The target is a DUF3024 domain-containing protein from Janthinobacterium.

Target sequence: MTGKELARSAHHVVTHDYEHARATAADGRQASVGEFYGDPAVALIDAQEKWCAVAGEGLVLCRLEQPFGQCTAYFREPGATVWITDLRQTGPFALQWQGEDGAWSTLDFDFDTM

Starting minibinder sequence: QRLTEATFSSPLDRMIFRMARDALIARINPGESAALAERVRSAYERLSPSERRKFEEFLRALEAQ

Folding the sequences together gives this model.
């Protein structure tokens, strides 16, 4: 019940409390799905509920299947901070993110090789 | 007049300001703020040179208050 809802699907909800993001599954599992500087702006839950993404200061991509809550961070390399304002899903393992300049960029990923 | 996050309209500027505020907090309470200091250091390393200069400007402004 703590925090603000960023995204919700049939079996998962992604919330944040201040700069910490959490995913909660309907079966009660919980996991951290990101720690940000600045409150996260947006989250996206995969239509098949296999992953979620949380973004603001960079992007954190997390599994919602095995292993639940395993995450990878993007766009946090030294000297290159990216502030993301929106997300949209473009494929089973693909999304687009919108920067502060309004431009959309593509992220394709593959959990089997990560 | 005291600066706050509400002073800034840009989400990036608000993040950098929060970092500067947290850096100051960590300096004041070093025994209790190791995790906070590490968060600030890690985020600072991700900033561009111009963003780092802005962080330093905000930190100096907060110290002057």
């Amino acid at each position: 019940m703590t925090g603000k809802e960023l995204a919700r699907s049939a079996h998962h909800v992604v919330t944040h409390d201040y700069e910490h993001a959490r995913a909660t599954a309907a079966d009660g599992r919980q996991a951290s799905v990101g720690e940000f500087y600045g409150d996260p702006a947006v989250a996206l839950i995969d239509a098949q509920e296999k992953w979620c993404a949380v973004a603001g200061e960079g992007l954190v991509l997390c599994r919602l299947e095995q292993p639940f809550g395993q995450c990878t961070a993007y766009f946090r390399e030294p000297g290159a901070t990216v502030w993301i304002t929106d997300l949209r899903q473009t494929g089973p393992f693909a999304l687009q993110w919108q920067g502060e300049d309004g431009a959309w960029s593509t992220l394709d990923f593959d959990f089997d090789t990560m | 007049q005291r600066l706050t996050e509400a002073t800034f309209s840009s989400p990036l500027d608000r993040m950098i300001f929060r970092m500067a505020r947290d850096a100051l907090i960590a300096r004041i309470n070093p025994g209790e703020s190791a995790a906070l200091a590490e968060r600030v250091r890690s985020a600072y390393e991700r900033l561009s040179p111009s963003e780092r200069r802005k962080f330093e400007e905000f930190l100096r402004a907060l110290e002057a208050q």

All structures described here, and all judgments of whether a mutation strengthens, weakens or maintains binding, come from computation rather than measurement.

## Candidate 1: R18E and R46Y

Combining R18E in the binder's first helix with R46Y in its second gives a predicted loss. Both mutations remove a positive charge, but neither this candidate nor the starting sequence can be placed reliably on the target, so contacts cannot explain the result. The starting sequence remains the working design.

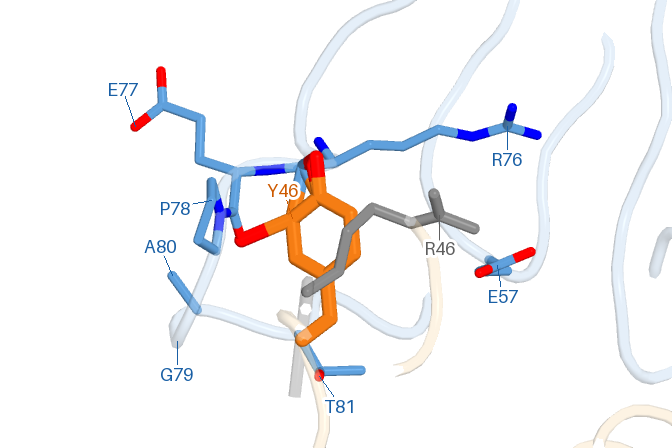
R46Y near target E57 and R76 through T81, with the old side chain in gray, the new one in orange and target residues in blue. Dashes in these pictures mark polar contacts in a single prediction; only those that persist from model to model count as bonds in the text.

## Candidate 2: S10R

With S10R, in the loop before the first helix, predicted affinity increases greatly. The binder now has a well-defined position on the target, and R10 forms a salt bridge with target E100. Arginine supplies reach and positive charge that serine lacks, which plausibly helps anchor the binder. This candidate becomes the working design.

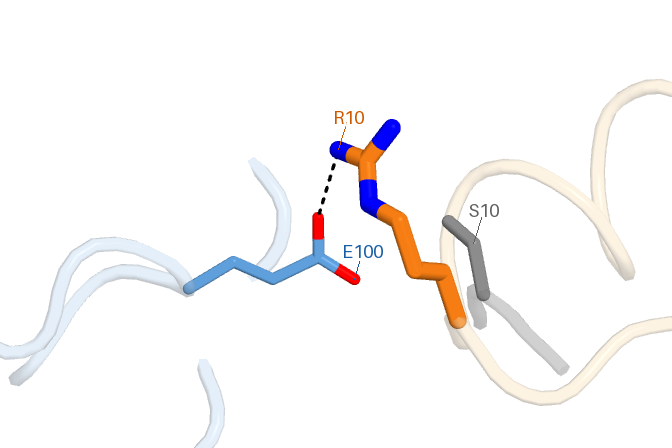
S10R beside target E100.

## Candidate 3: M15F and M19L

The first-helix pair M15F and M19L scores below the working design. Binder M15 lies against target Y37, E57, T81 and W83; phenylalanine keeps these contacts except for T81. Leucine at 19 meets target Y37 just as methionine does.

Elsewhere, binder P11 trades target W83 for T85, binder L47 and E51 pick up W83, and binder R39 loses its hydrogen bond to the backbone of target F36. The bulkier or branched side chains may shift the binder, though neither mutation can be singled out. Both methionines stay.

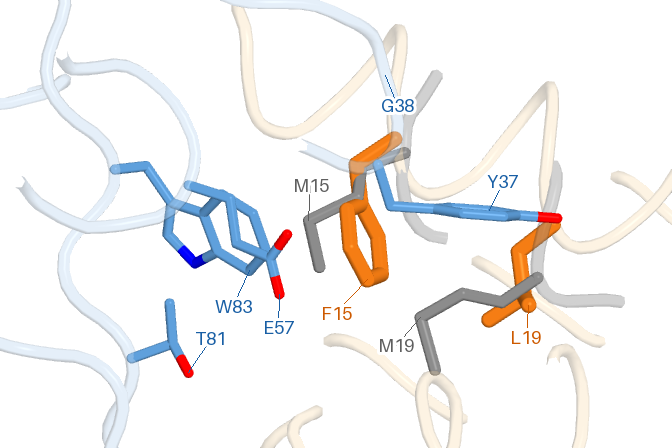
M15F and M19L with target Y37, G38, E57, T81 and W83.

## Candidate 4: L12M

L12M, near the start of the first helix, leaves predicted affinity essentially unchanged. Either residue makes a backbone hydrogen bond to target E100, and methionine also rests against target T81, V82 and W83. These extra contacts bring no evident benefit, and the mutation is not adopted here.

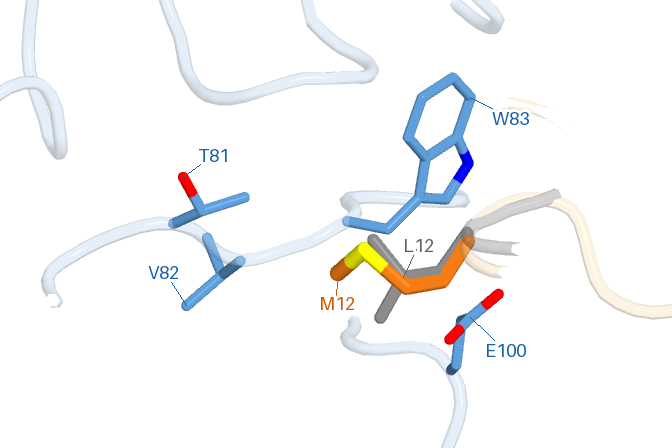
L12M with target T81, V82, W83 and E100.

## Candidate 5: L12M and S42A

Pairing L12M with S42A in the second helix yields a predicted gain. M12 makes the same contacts as before, while neither serine nor alanine at 42 touches the target consistently.

Since L12M alone is neutral, the difference points to S42A, acting alone or together with M12. Contacts do not explain it, but alanine favors helices more than serine does and may steady the binder's fold. Both mutations enter the working design.

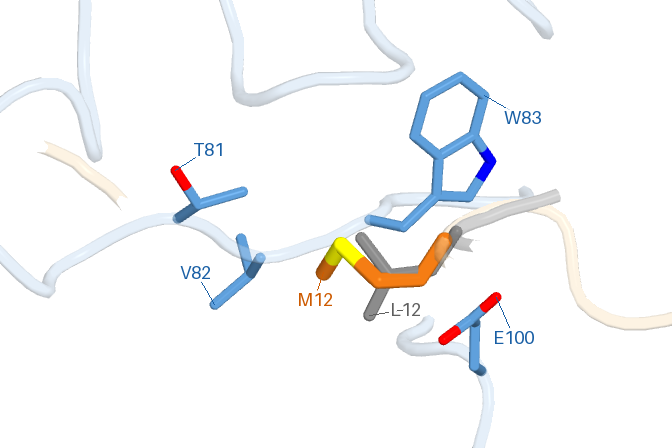
L12M, in the candidate that also carries S42A, beside target T81, V82, W83 and E100.

## Candidate 6: R18F

R18F is expected to reduce affinity sharply. From the first helix, binder R18 forms salt bridges with target E19 and D39 and lies against target Y18, Y37 and G38. Phenylalanine retains only Y37 and G38. Binder R39 also loses its backbone partner, target F36, while gaining contact with target E19.

An aromatic ring can cover some of the same surface but cannot pair with carboxylates, which probably accounts for much of the loss. R18 is retained.

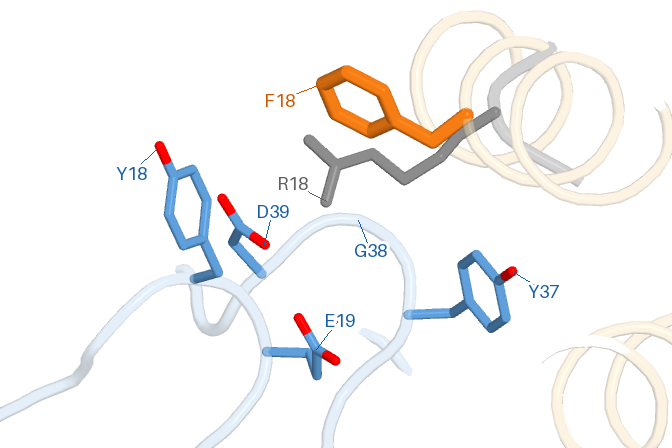
R18F among target Y18, E19, Y37, G38 and D39.

## Candidate 7: E51Q

The candidate carrying E51Q, in the third helix, is superior by the score. Glutamate has no persistent partner on the target, whereas glutamine forms a hydrogen bond to the backbone of target T81. Binder L47 also settles against T81.

Glutamine keeps the length of glutamate, adds a hydrogen-bond donor and removes a negative charge, all of which may suit this acidic target. E51Q is carried forward.

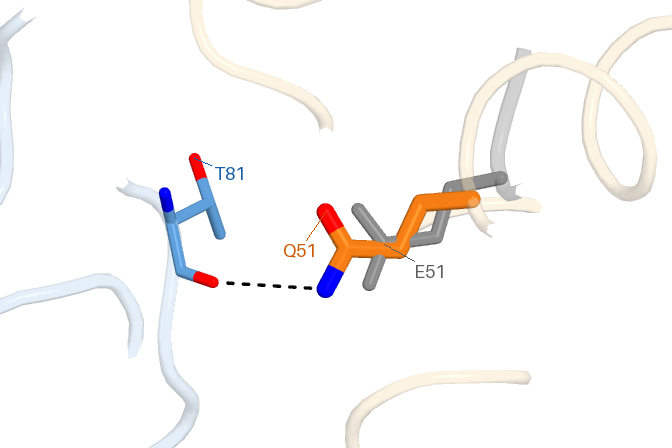
E51Q beside target T81.

## Candidate 8: R18Q

R18Q produces a large predicted loss. In the working design, R18 hydrogen-bonds to target Y18, leans on Y18 and Y37, and bridges to the target's acidic E19 and D39. Glutamine merely brushes target Y37 and G38, and binder L47 and Q51 both lose target T81. Polarity without arginine's charge and reach appears insufficient, so the mutation is dropped.

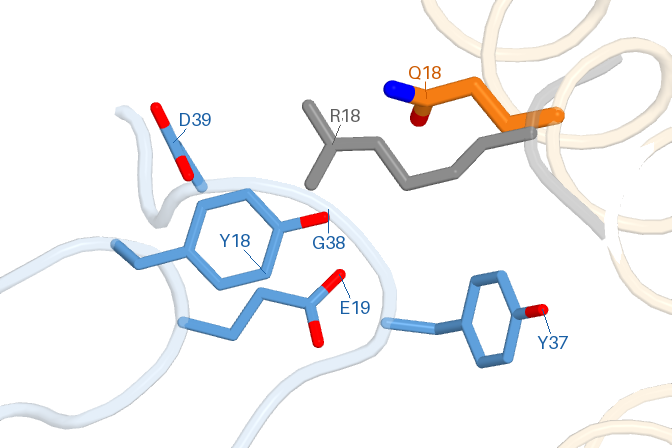
R18Q with target Y18, E19, Y37, G38 and D39.

## Candidate 9: M15A

Predicted affinity decreases with M15A. Methionine spans target Y37, E57 and W83, but alanine reaches only W83. Binder M19 gains contact with W83 while binder P11 loses it, and M12 loses target T81 and V82. The long side chain at 15 seems to fill space and help seat its neighbors. The working design keeps M15.

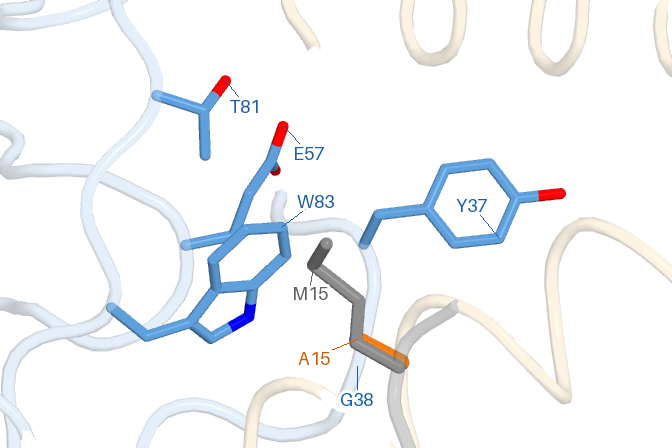
M15A with target Y37, G38, E57, T81 and W83.

## Candidate 10: P11A

P11A, at the start of the first helix, scores level with the working design. Both residues touch target W83. Alanine, which has the backbone NH that proline lacks, adds a backbone hydrogen bond to target E100, and binder R10 now also rests against E100. These additions make no clear difference, and proline stays.

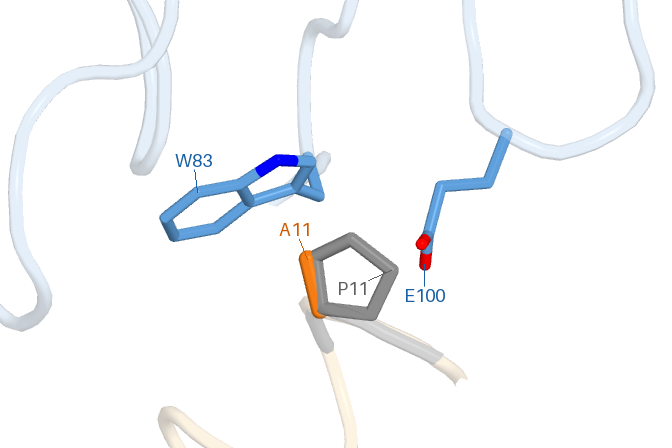
P11A beside target W83 and E100.

## Candidate 11: R18M

R18M scores far below the working design. Methionine only grazes target E19, Y37 and G38, giving up arginine's salt bridges and its hydrogen bond to target Y18. Binder L47 and Q51 again lose target T81. A long, flexible side chain apparently cannot serve here without the charged tip, and R18 remains.

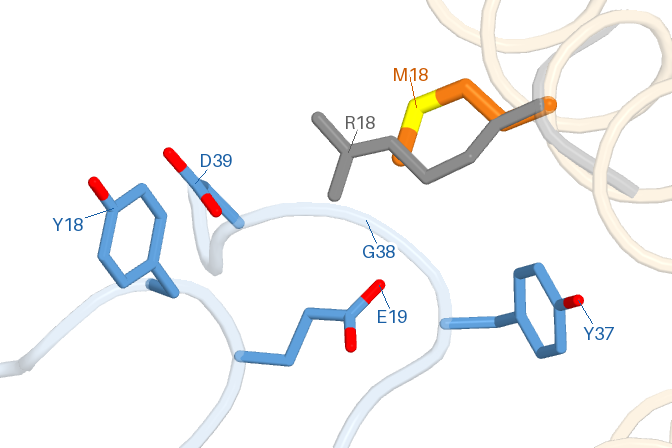
R18M with target Y18, E19, Y37, G38 and D39.

## Candidate 12: E45V

E45V, in the second helix, gives neither a predicted gain nor a loss. The hydrogen bond between the backbones of binder residue 45 and target G79 persists. Valine adds a nonpolar contact with target P78, to no apparent advantage, and is not adopted.

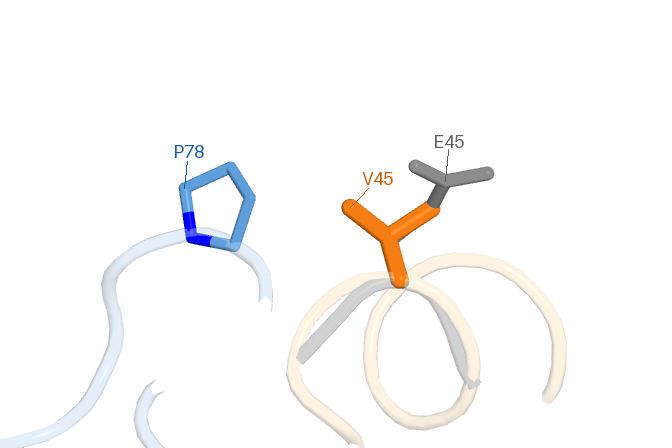
E45V beside target P78.

## Candidate 13: E45G

E45G is also expected to preserve affinity. Even without a side chain, the residue keeps its main-chain hydrogen bond to target G79. The similar results for glutamate, valine and glycine suggest that this position contributes mainly through its backbone. The working design is unchanged.

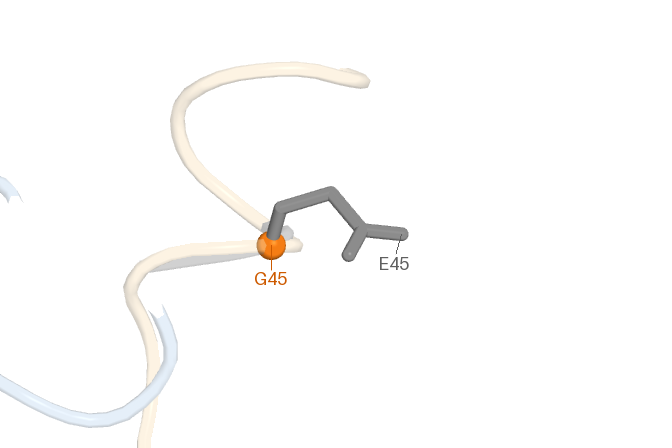
E45G, with no target residue close enough to be drawn.

## Candidate 14: M12R and M15A

Together, M12R and M15A bring a steep predicted loss. R12 keeps its contact with target W83 and the backbone bond to target E100, and adds a salt bridge to E100, but gives up target T81 and V82. A15 again reaches only W83. Meanwhile, binder R10 loses its own bridge to E100, P11 loses W83 and L47 loses T81.

M15A alone is less damaging, so M12R probably adds to the harm, perhaps by competing with R10 for the same carboxylate. Neither mutation is kept.

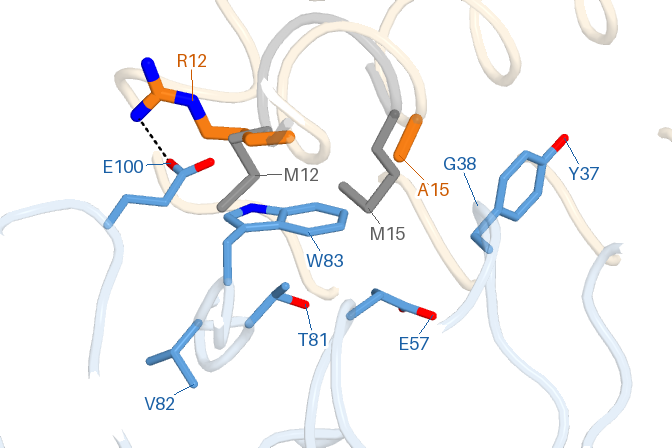
M12R and M15A with target Y37, G38, E57, T81, V82, W83 and E100.

## Candidate 15: M12F and R18N

The combination of M12F and R18N is far inferior by the score. The binder no longer has a dependable modelled position, so no new contacts can be described. Losing R18 and its salt bridges could be enough, judging from the other substitutions there, and the effect of M12F cannot be separated. Both are discarded.

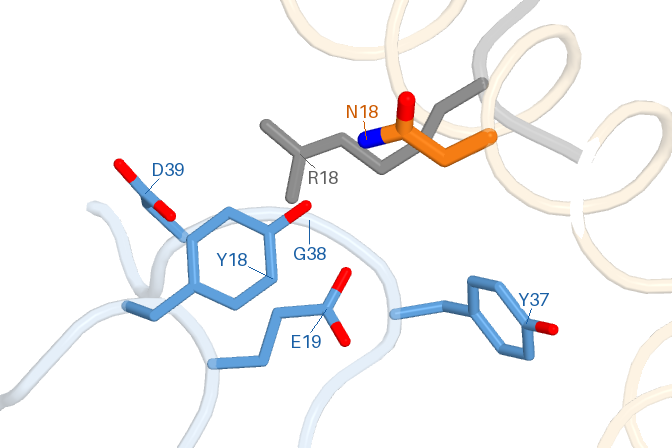
R18N near target Y18, E19, Y37, G38 and D39.

## Candidate 16: R18L

With R18L, predicted affinity decreases markedly. Leucine makes only glancing contact with target Y37 and replaces none of arginine's polar bonds. Binder Q51 also loses its hydrogen bond to target T81. This fits the inference that the site needs a long, positively charged side chain, and arginine is retained.

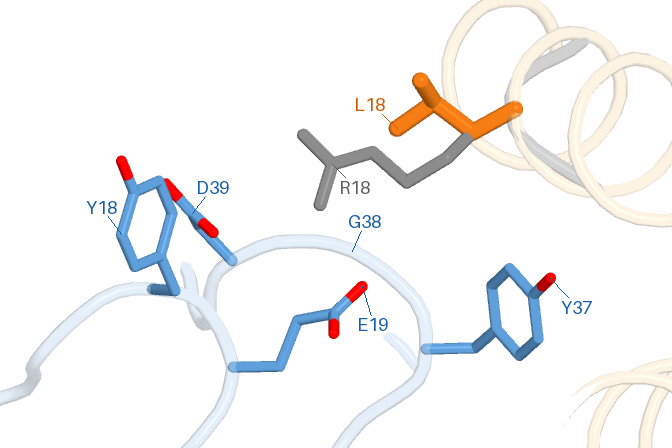
R18L with target Y18, E19, Y37, G38 and D39.

## Candidate 17: Q51N

Q51N is expected to reduce affinity greatly. Asparagine forms a hydrogen bond with target E19 in place of glutamine's bond to the target T81 backbone, and binder L47 loses T81 as well. The amide is the same but sits one methylene closer to the main chain. It may fall short of T81, and the change of partner suggests that the binder sits differently. Q51 stays.

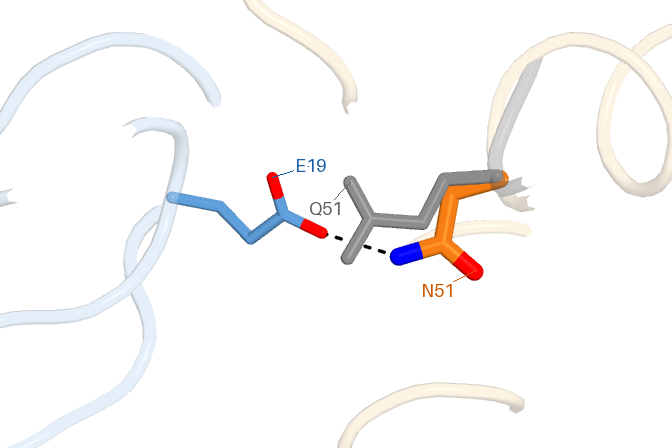
Q51N beside target E19, with the old binder laid onto the new pose.

## The final design

The best design overall is candidate 7, carrying S10R, L12M, S42A and E51Q. It scores far above the starting sequence and has a confidently predicted interface.

Final sequence: QRLTEATFSRPMDRMIFRMARDALIARINPGESAALAERVRAAYERLSPSQRRKFEEFLRALEAQ

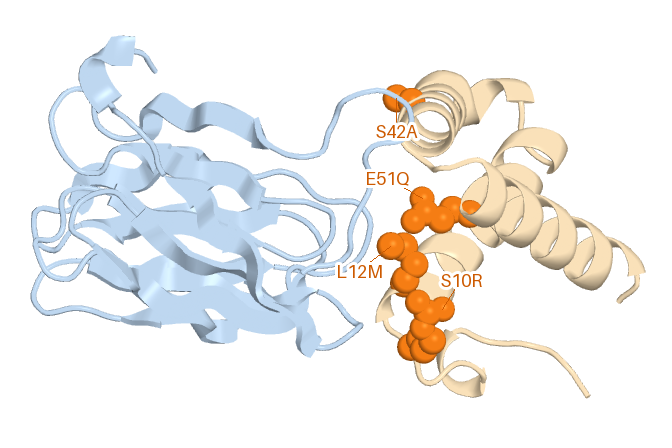
The whole final complex, with the target in pale blue, the binder in pale orange and side chains that differ from the start as orange spheres.

## What the target wants from a binder

The predictions favor arginine at two binder positions facing the target's acidic loops: R10 for target E100, and R18 for target E19 and D39 and the neighboring tyrosines. Along the same helix, they favor methionine at 15 to span target Y37, E57 and W83, flanked by nonpolar residues at 12 and 19. Glutamine is preferred at 51, where it reaches the target T81 backbone, and alanine at 42, at least alongside M12.

In the modelled complex, binder R39 and R46 add salt bridges to target E19 and E57, respectively, and binder D22, A43 and L47 engage target Y37 or T81, although none of these positions is tested alone. Position 11 accepts alanine, and position 45 tolerates quite different side chains.

The predictions argue against an uncharged residue at 18, alanine at 15, a shorter amide at 51 and, more tentatively, a second arginine at 12 competing for target E100.